# Substitutions in a minibinder against a nucleoside diphosphate kinase regulator

The target is the nucleoside diphosphate kinase regulator from the PVC group.

Target sequence: MKPRKLYVTQNDFERLQELLEGGGAVLNRDRKDLSALAEELKQATIVTPDSLPANVVTMNTRLRLMDLDTRQPFEMTVVFPQDADVDTGKVSIISPVGTAVLGYAEGDTIEWSVPAGTRRLQIEKILYQPEAAGDLHL

Starting binder: GNEEIYKRFKELWEILQKYPKDSNAYALILDIEYYMQMILEYGGELDEDVVRFLYENMEKLVKRFLKNQ

Modelled complex:
């Protein structure tokens, strides 16, 4: 297993920990990617918003990706579950693709393990990161 | 029960396979594909949250596609 390195603010760490290590982490035992994220969170580096790299996917970050297998560009915003909204491209952190992108940076290629095999997604650009924009109330 | 639910998801999935891959909906389509692969590959019991996710989002996407034509 090649765990990702997570940089999170204290607020996001606490909210993610409650979500992933409380009742939420047991919603579907076949979601081994969620269990892996929960373990990676335990090893996360907690940083102030000022110290967080601006090119990293954090909670409430909007990003553009390229699906390298289909050559389809797309956008998404990674959000907590209560904020999910298909009309605005807001994707829950506990969904499969939401779980896959957290903590990666611009230019990274994510080798995403899906039930049928491996899918490759490239992060092309961070369009909005709350920490970099000074939007710390999110 | 579950057989009717699976039949409905398969019907909606076939419609969505013809759905234009617009940028705003693509991530949701990837999530739907992920769960459909779980169902088709493992034949396992449906988690209540997965059923709710699929039901709500597949119908929403079909309606959105038809409205934008």

All structures and outcomes here are computational predictions, and none has been measured.

## The loops and the central helix

The first candidate changes binder aspartate 47 to glutamate and ranks level with the starting design, which remains the incumbent. This loop residue only grazes target Leu27 and Asn28. The longer glutamate rests against Asn28, to no evident benefit.

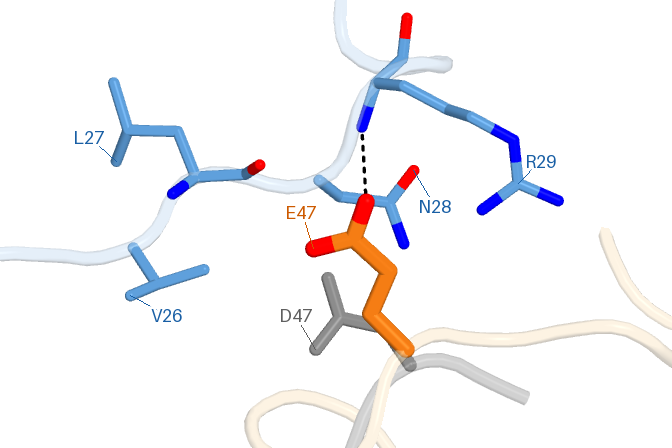
Aspartate 47 (gray) to glutamate (orange), with target Leu27 and Asn28 among the residues in blue. The close-ups each come from a single predicted structure, whose polar contacts are dashed; the text follows the consensus of the predictions, so the two can differ.

Predicted binding is weaker when helix 2 takes tyrosine 26 to serine, glutamine 37 to tyrosine and methionine 38 to phenylalanine. Binder Tyr26 hydrogen-bonds to target Asp67, Thr70 and Arg119 and lies against Gln72 and Phe74, whereas the short serine reaches only Phe74. That loss plausibly matters, although position 37 also gives up target Ala116, and position 38 loses Pro115.

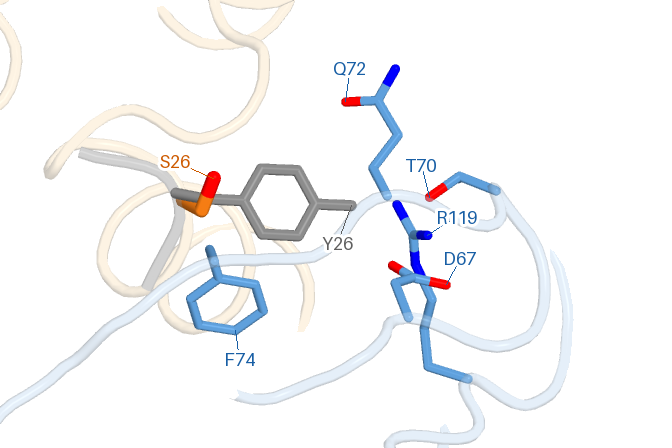
Tyrosine 26 to serine, beside target Asp67, Thr70, Gln72, Phe74 and Arg119.

Changing lysine 21 to glutamate leaves the ranking essentially unchanged. Either side chain merely brushes target Gln72, suggesting that charge matters little at this loop position. Binder Tyr26 loses its hydrogen bond to target Arg119 without apparent cost.

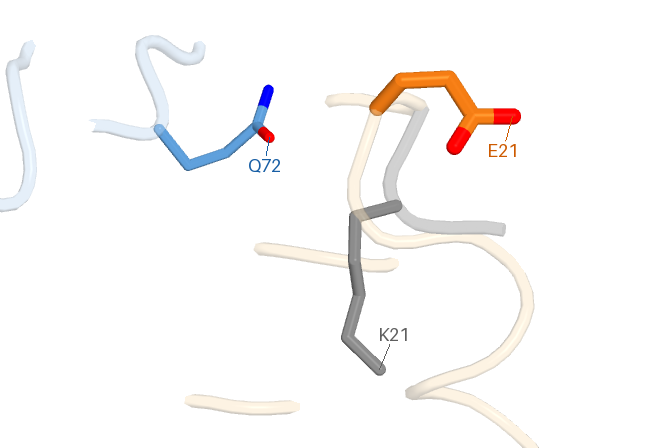
Lysine 21 to glutamate, near target Gln72.

Shortening glutamate 33 to aspartate in helix 2 is expected to hurt. Both acids form a salt bridge with target Arg119. The bond from binder Tyr26 to that arginine disappears, but the preceding candidate tolerates the same loss, so the contacts do not settle the cause. Glutamate's extra reach may allow better bridge geometry.

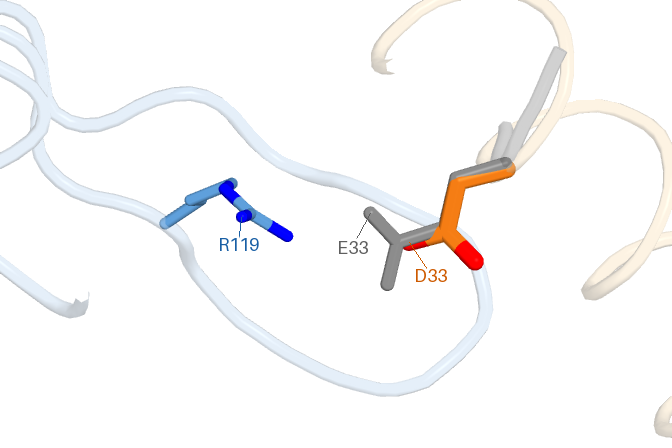
Glutamate 33 to aspartate, with target Arg119.

A candidate combining tyrosine 26 to histidine, aspartate 31 to threonine and glutamate 33 to leucine ranks far lower. It cannot be placed reliably on the target. In the incumbent, Asp31 hydrogen-bonds to target Ser95 and the backbone of Val97, while binder Tyr26 and Glu33 converge on target Arg119. Disturbing these polar anchors together probably leaves too little to orient the helix.

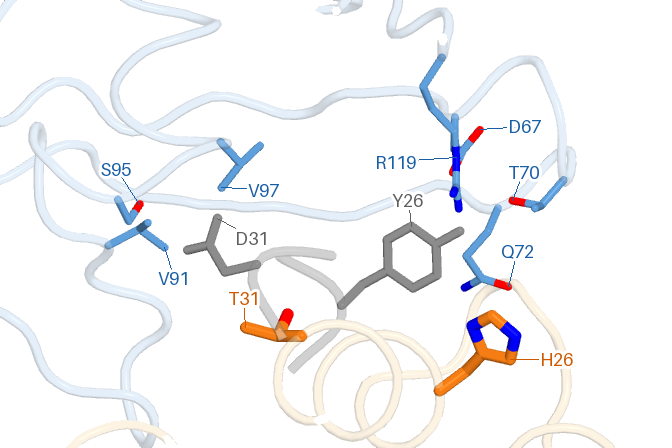
Tyrosine 26 to histidine and aspartate 31 to threonine, overlaid on the incumbent's pose near target Asp67, Ser95, Val97 and Arg119.

With tyrosine 26 to glutamine, glutamate 33 to leucine and aspartate 47 to asparagine, predicted binding is much weaker. The binder shifts, and none of the new side chains holds a stable contact. Glutamine lacks a ring to lay against target Phe74 and leucine cannot pair with Arg119, so either loss could contribute.

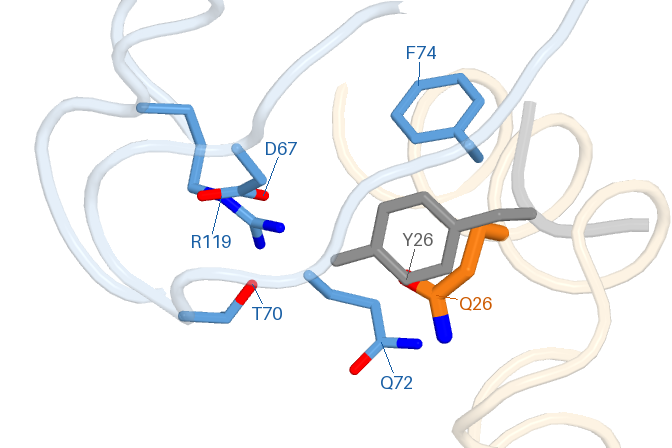
Tyrosine 26 to glutamine, with target Asp67, Thr70, Phe74 and Arg119.

Pairing aspartate 31 to glycine with tyrosine 35 to phenylalanine is expected to hurt greatly. No reliable pose emerges. Glycine removes the carboxylate facing target Ser95 and Val97 and may loosen helix 2, while phenylalanine lacks the hydroxyl that lets binder Tyr35 bond to target Arg31. Their effects cannot be separated.

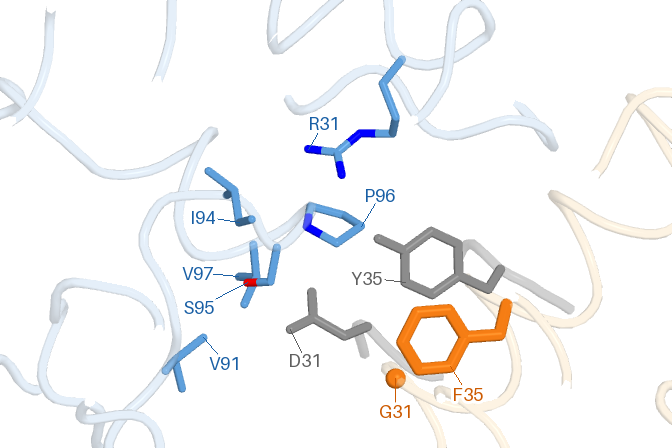
Aspartate 31 to glycine and tyrosine 35 to phenylalanine, overlaid on the incumbent's pose by target Arg31, Ser95, Pro96 and Val97.

## Helix 3 and the adjoining face of helix 2

The candidate carrying tyrosine 42 to aspartate and arginine 64 to glutamine ranks higher and becomes the incumbent. Position 42, in helix 2, skims target Pro115 before and after. Position 64, in helix 3, loses its faint contact with target Val86 and Asp87, and binder Glu41 newly meets target Ala116. These peripheral changes do not clearly explain the gain.

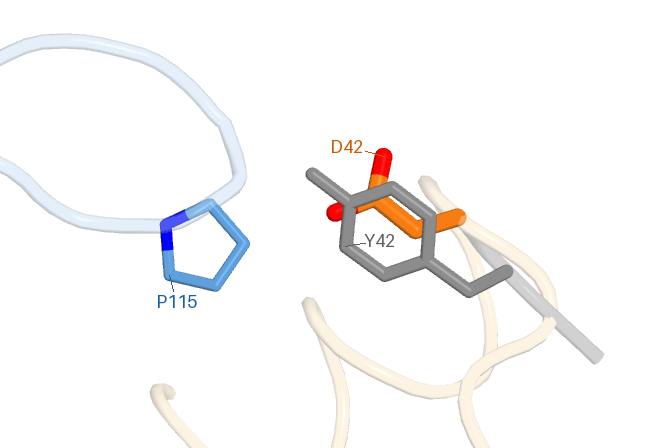
Tyrosine 42 to aspartate, near target Pro115.

Arginine 52 to methionine, in helix 3, strengthens predicted binding and is carried forward. Neither residue steadily touches the target, so the effect is presumably indirect. The pose shifts: binder Asn24 bonds to the backbone of target Val86 and Asp87, binder Leu30 trades target Trp112 for Arg119, and binder Asp31 releases target Ser95.

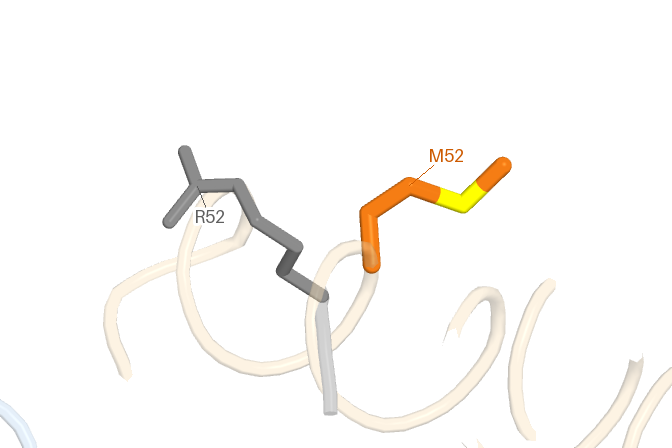
Arginine 52 to methionine, with the earlier binder superimposed on the new pose.

Together, glutamate 33 to isoleucine, glutamine 37 to serine and glutamine 64 to tryptophan rank far below the new incumbent. The binder docks differently, with Ile33 against target Val86 and the other new residues disengaged. Losing the salt bridge to target Arg119 and the packing along Ser113 to Pro115 may free helix 2 to settle elsewhere.

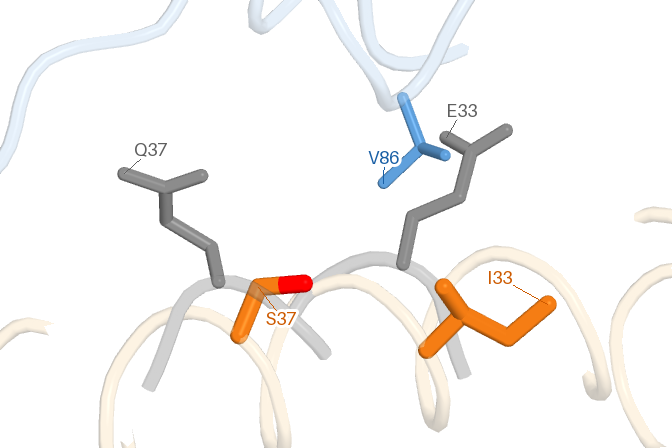
Glutamate 33 to isoleucine and glutamine 37 to serine, with target Val86 and the earlier binder superimposed on the new pose.

Asparagine 68 to serine makes no appreciable difference to the ranking and is not retained. At the end of helix 3, the smaller serine gives up packing against target Asp87 but preserves the hydrogen bond, which may be all this position needs.

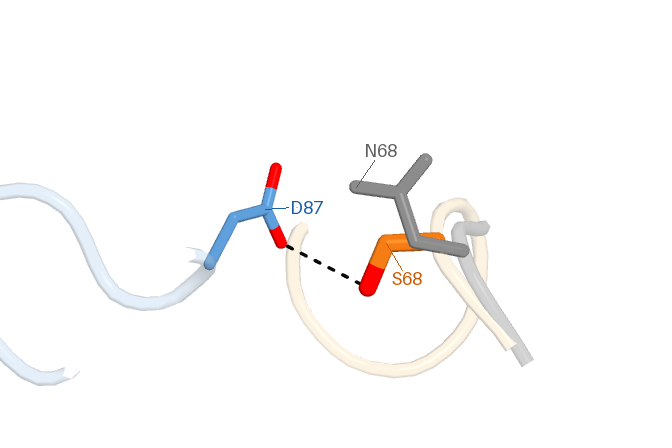
Asparagine 68 to serine, beside target Asp87.

Predicted binding weakens sharply with leucine 28 to threonine, leucine 30 to tyrosine and tyrosine 34 to arginine. Position 28 lets go of target Val86. Binder Leu30 nestles among target Phe74, Val97, Arg119 and Leu121, of which tyrosine keeps only Val97. Binder Arg34 retains target Trp112 but loses Asp33 and Pro96. This largely nonpolar surface seems poorly matched by the more polar replacements.

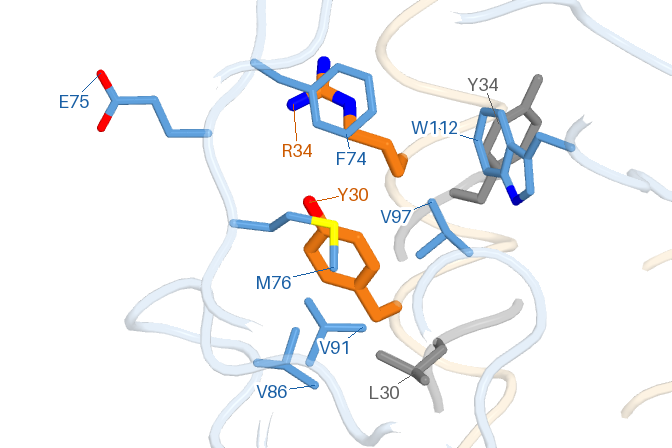
Leucine 30 to tyrosine and tyrosine 34 to arginine near target Phe74, Val97 and Trp112, with the earlier binder superimposed on the new pose.

The combination of glutamine 37 to histidine, leucine 46 to isoleucine and glutamine 64 to leucine ranks lower. Histidine preserves the packing along target Ser113 to Pro115, and position 64 stays marginal. In the loop, however, Ile46 loses leucine's contact with target Asp30, a possible cause, although other binder residues pick up Asp30.

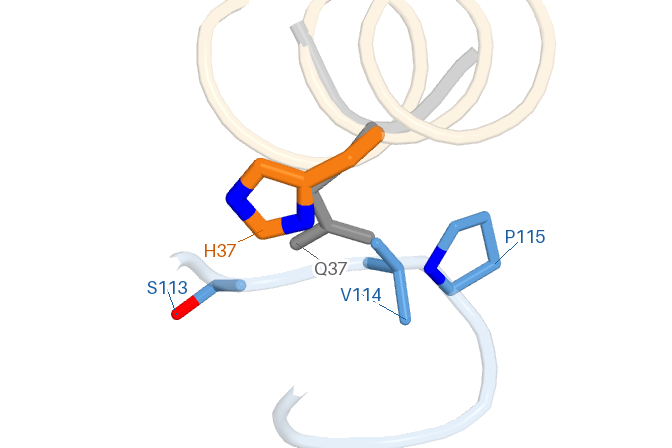
Glutamine 37 to histidine, along target Ser113, Val114 and Pro115.

Methionine 38 to arginine, phenylalanine 65 to histidine and asparagine 68 to glutamine are jointly expected to hurt badly. The arginine only grazes target Asp30, forming no salt bridge. Positions 65 and 68 release target Val86 and Asp87 respectively, and binder Leu28 also leaves Val86, suggesting a looser hold on that target loop.

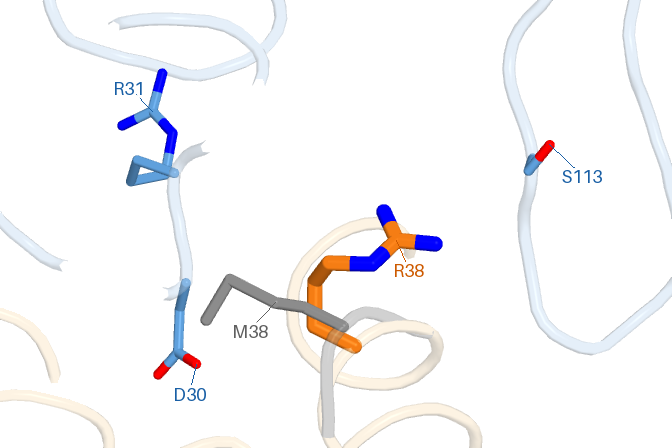
Methionine 38 to arginine, near target Asp30, Arg31 and Ser113.

## Helix 2 and its flanking loops

A far lower rank follows from aspartate 31 to isoleucine, glutamate 33 to tyrosine and phenylalanine 65 to tyrosine. The pose is too uncertain to assign new contacts. Isoleucine's side chain cannot bond to the backbone of target Val97, nor can tyrosine form a salt bridge with Arg119. The lost acids are therefore likely contributors, though the added hydroxyl near target Val86 may also matter.

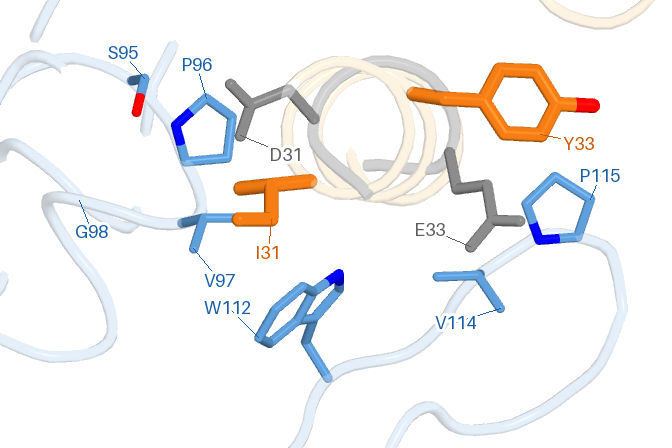
Aspartate 31 to isoleucine and glutamate 33 to tyrosine, overlaid on the incumbent's pose near target Pro96, Val97, Trp112 and Val114.

When the loop before helix 2 takes lysine 21 to phenylalanine and aspartate 22 to serine, predicted binding is much weaker. Packing against target Gln72 fades, position 22 loses its slight contacts, and binder Asn24 no longer bonds to the backbone of target Val86. These changes seem too modest to explain so large a drop, and altered loop conformation is only a possibility.

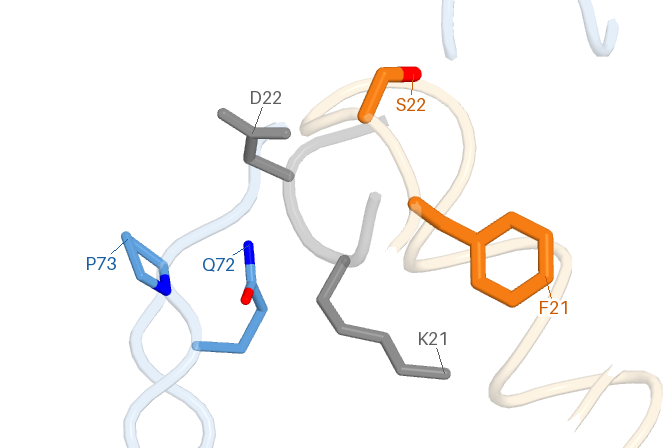
Lysine 21 to phenylalanine and aspartate 22 to serine, beside target Gln72 and Pro73.

Alanine 27 to valine, glycine 44 to aspartate and lysine 67 to arginine are together expected to help, and all are kept. Where alanine scarcely reaches target Val91 and Val97, the branched valine packs against both and against Phe74, plausibly filling a hydrophobic gap beneath helix 2. Binder Asp42 also gains a salt bridge with target Lys32. Positions 44 and 67 make no lasting contact, but indirect contributions cannot be excluded.

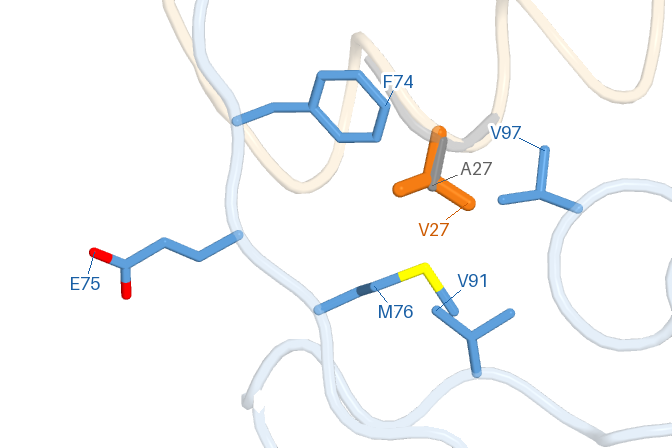
Alanine 27 to valine, among target Phe74, Met76, Val91 and Val97.

## The interface as a whole

The best design carries Val27, Asp42, Asp44, Met52, Gln64 and Arg67. It ranks far higher than the starting binder, and its interface is predicted with confidence.

Final binder: GNEEIYKRFKELWEILQKYPKDSNAYVLILDIEYYMQMILEDGDELDEDVVMFLYENMEKLVKQFLRNQ

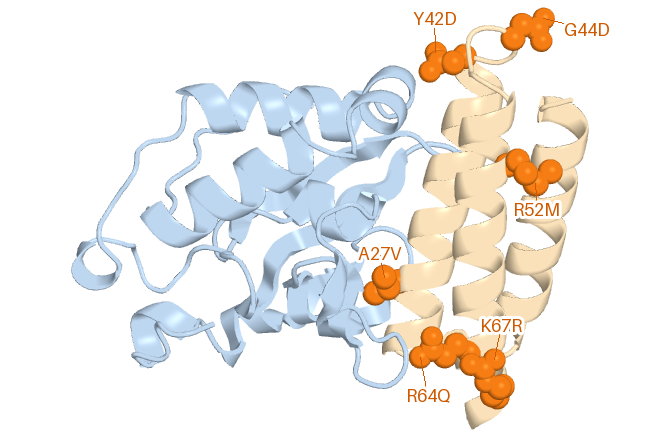
The final complex, with the target pale blue, the binder pale orange and the substituted side chains as orange spheres.

The predictions favor a helix that lays nonpolar side chains across the target's hydrophobic surface. On the binder, this means valine at 27 and leucine at 30 against target Phe74 and Val97, leucine at 28 against Val86, and tyrosine at 34 against Pro96 and Trp112.

Around this core they favor specific polar partners: tyrosine at 26 for target Asp67 and Thr70, aspartate at 31 for the Val97 backbone, and glutamate at 33 for Arg119, where even aspartate ranks lower. Binder Asn24, Gln64 and Asn68 add hydrogen bonds to the target's Asp85 to Asp87 loop, and methionine is preferred to arginine at 52, away from the interface.

The predictions disfavor removing the acids at binder positions 31 and 33, replacing the tyrosines at 26 and 34, making the core leucines polar, or replacing Lys21 and Asp22 together. Most of these preferences rest on grouped substitutions, so they apply more securely to patches than to individual residues.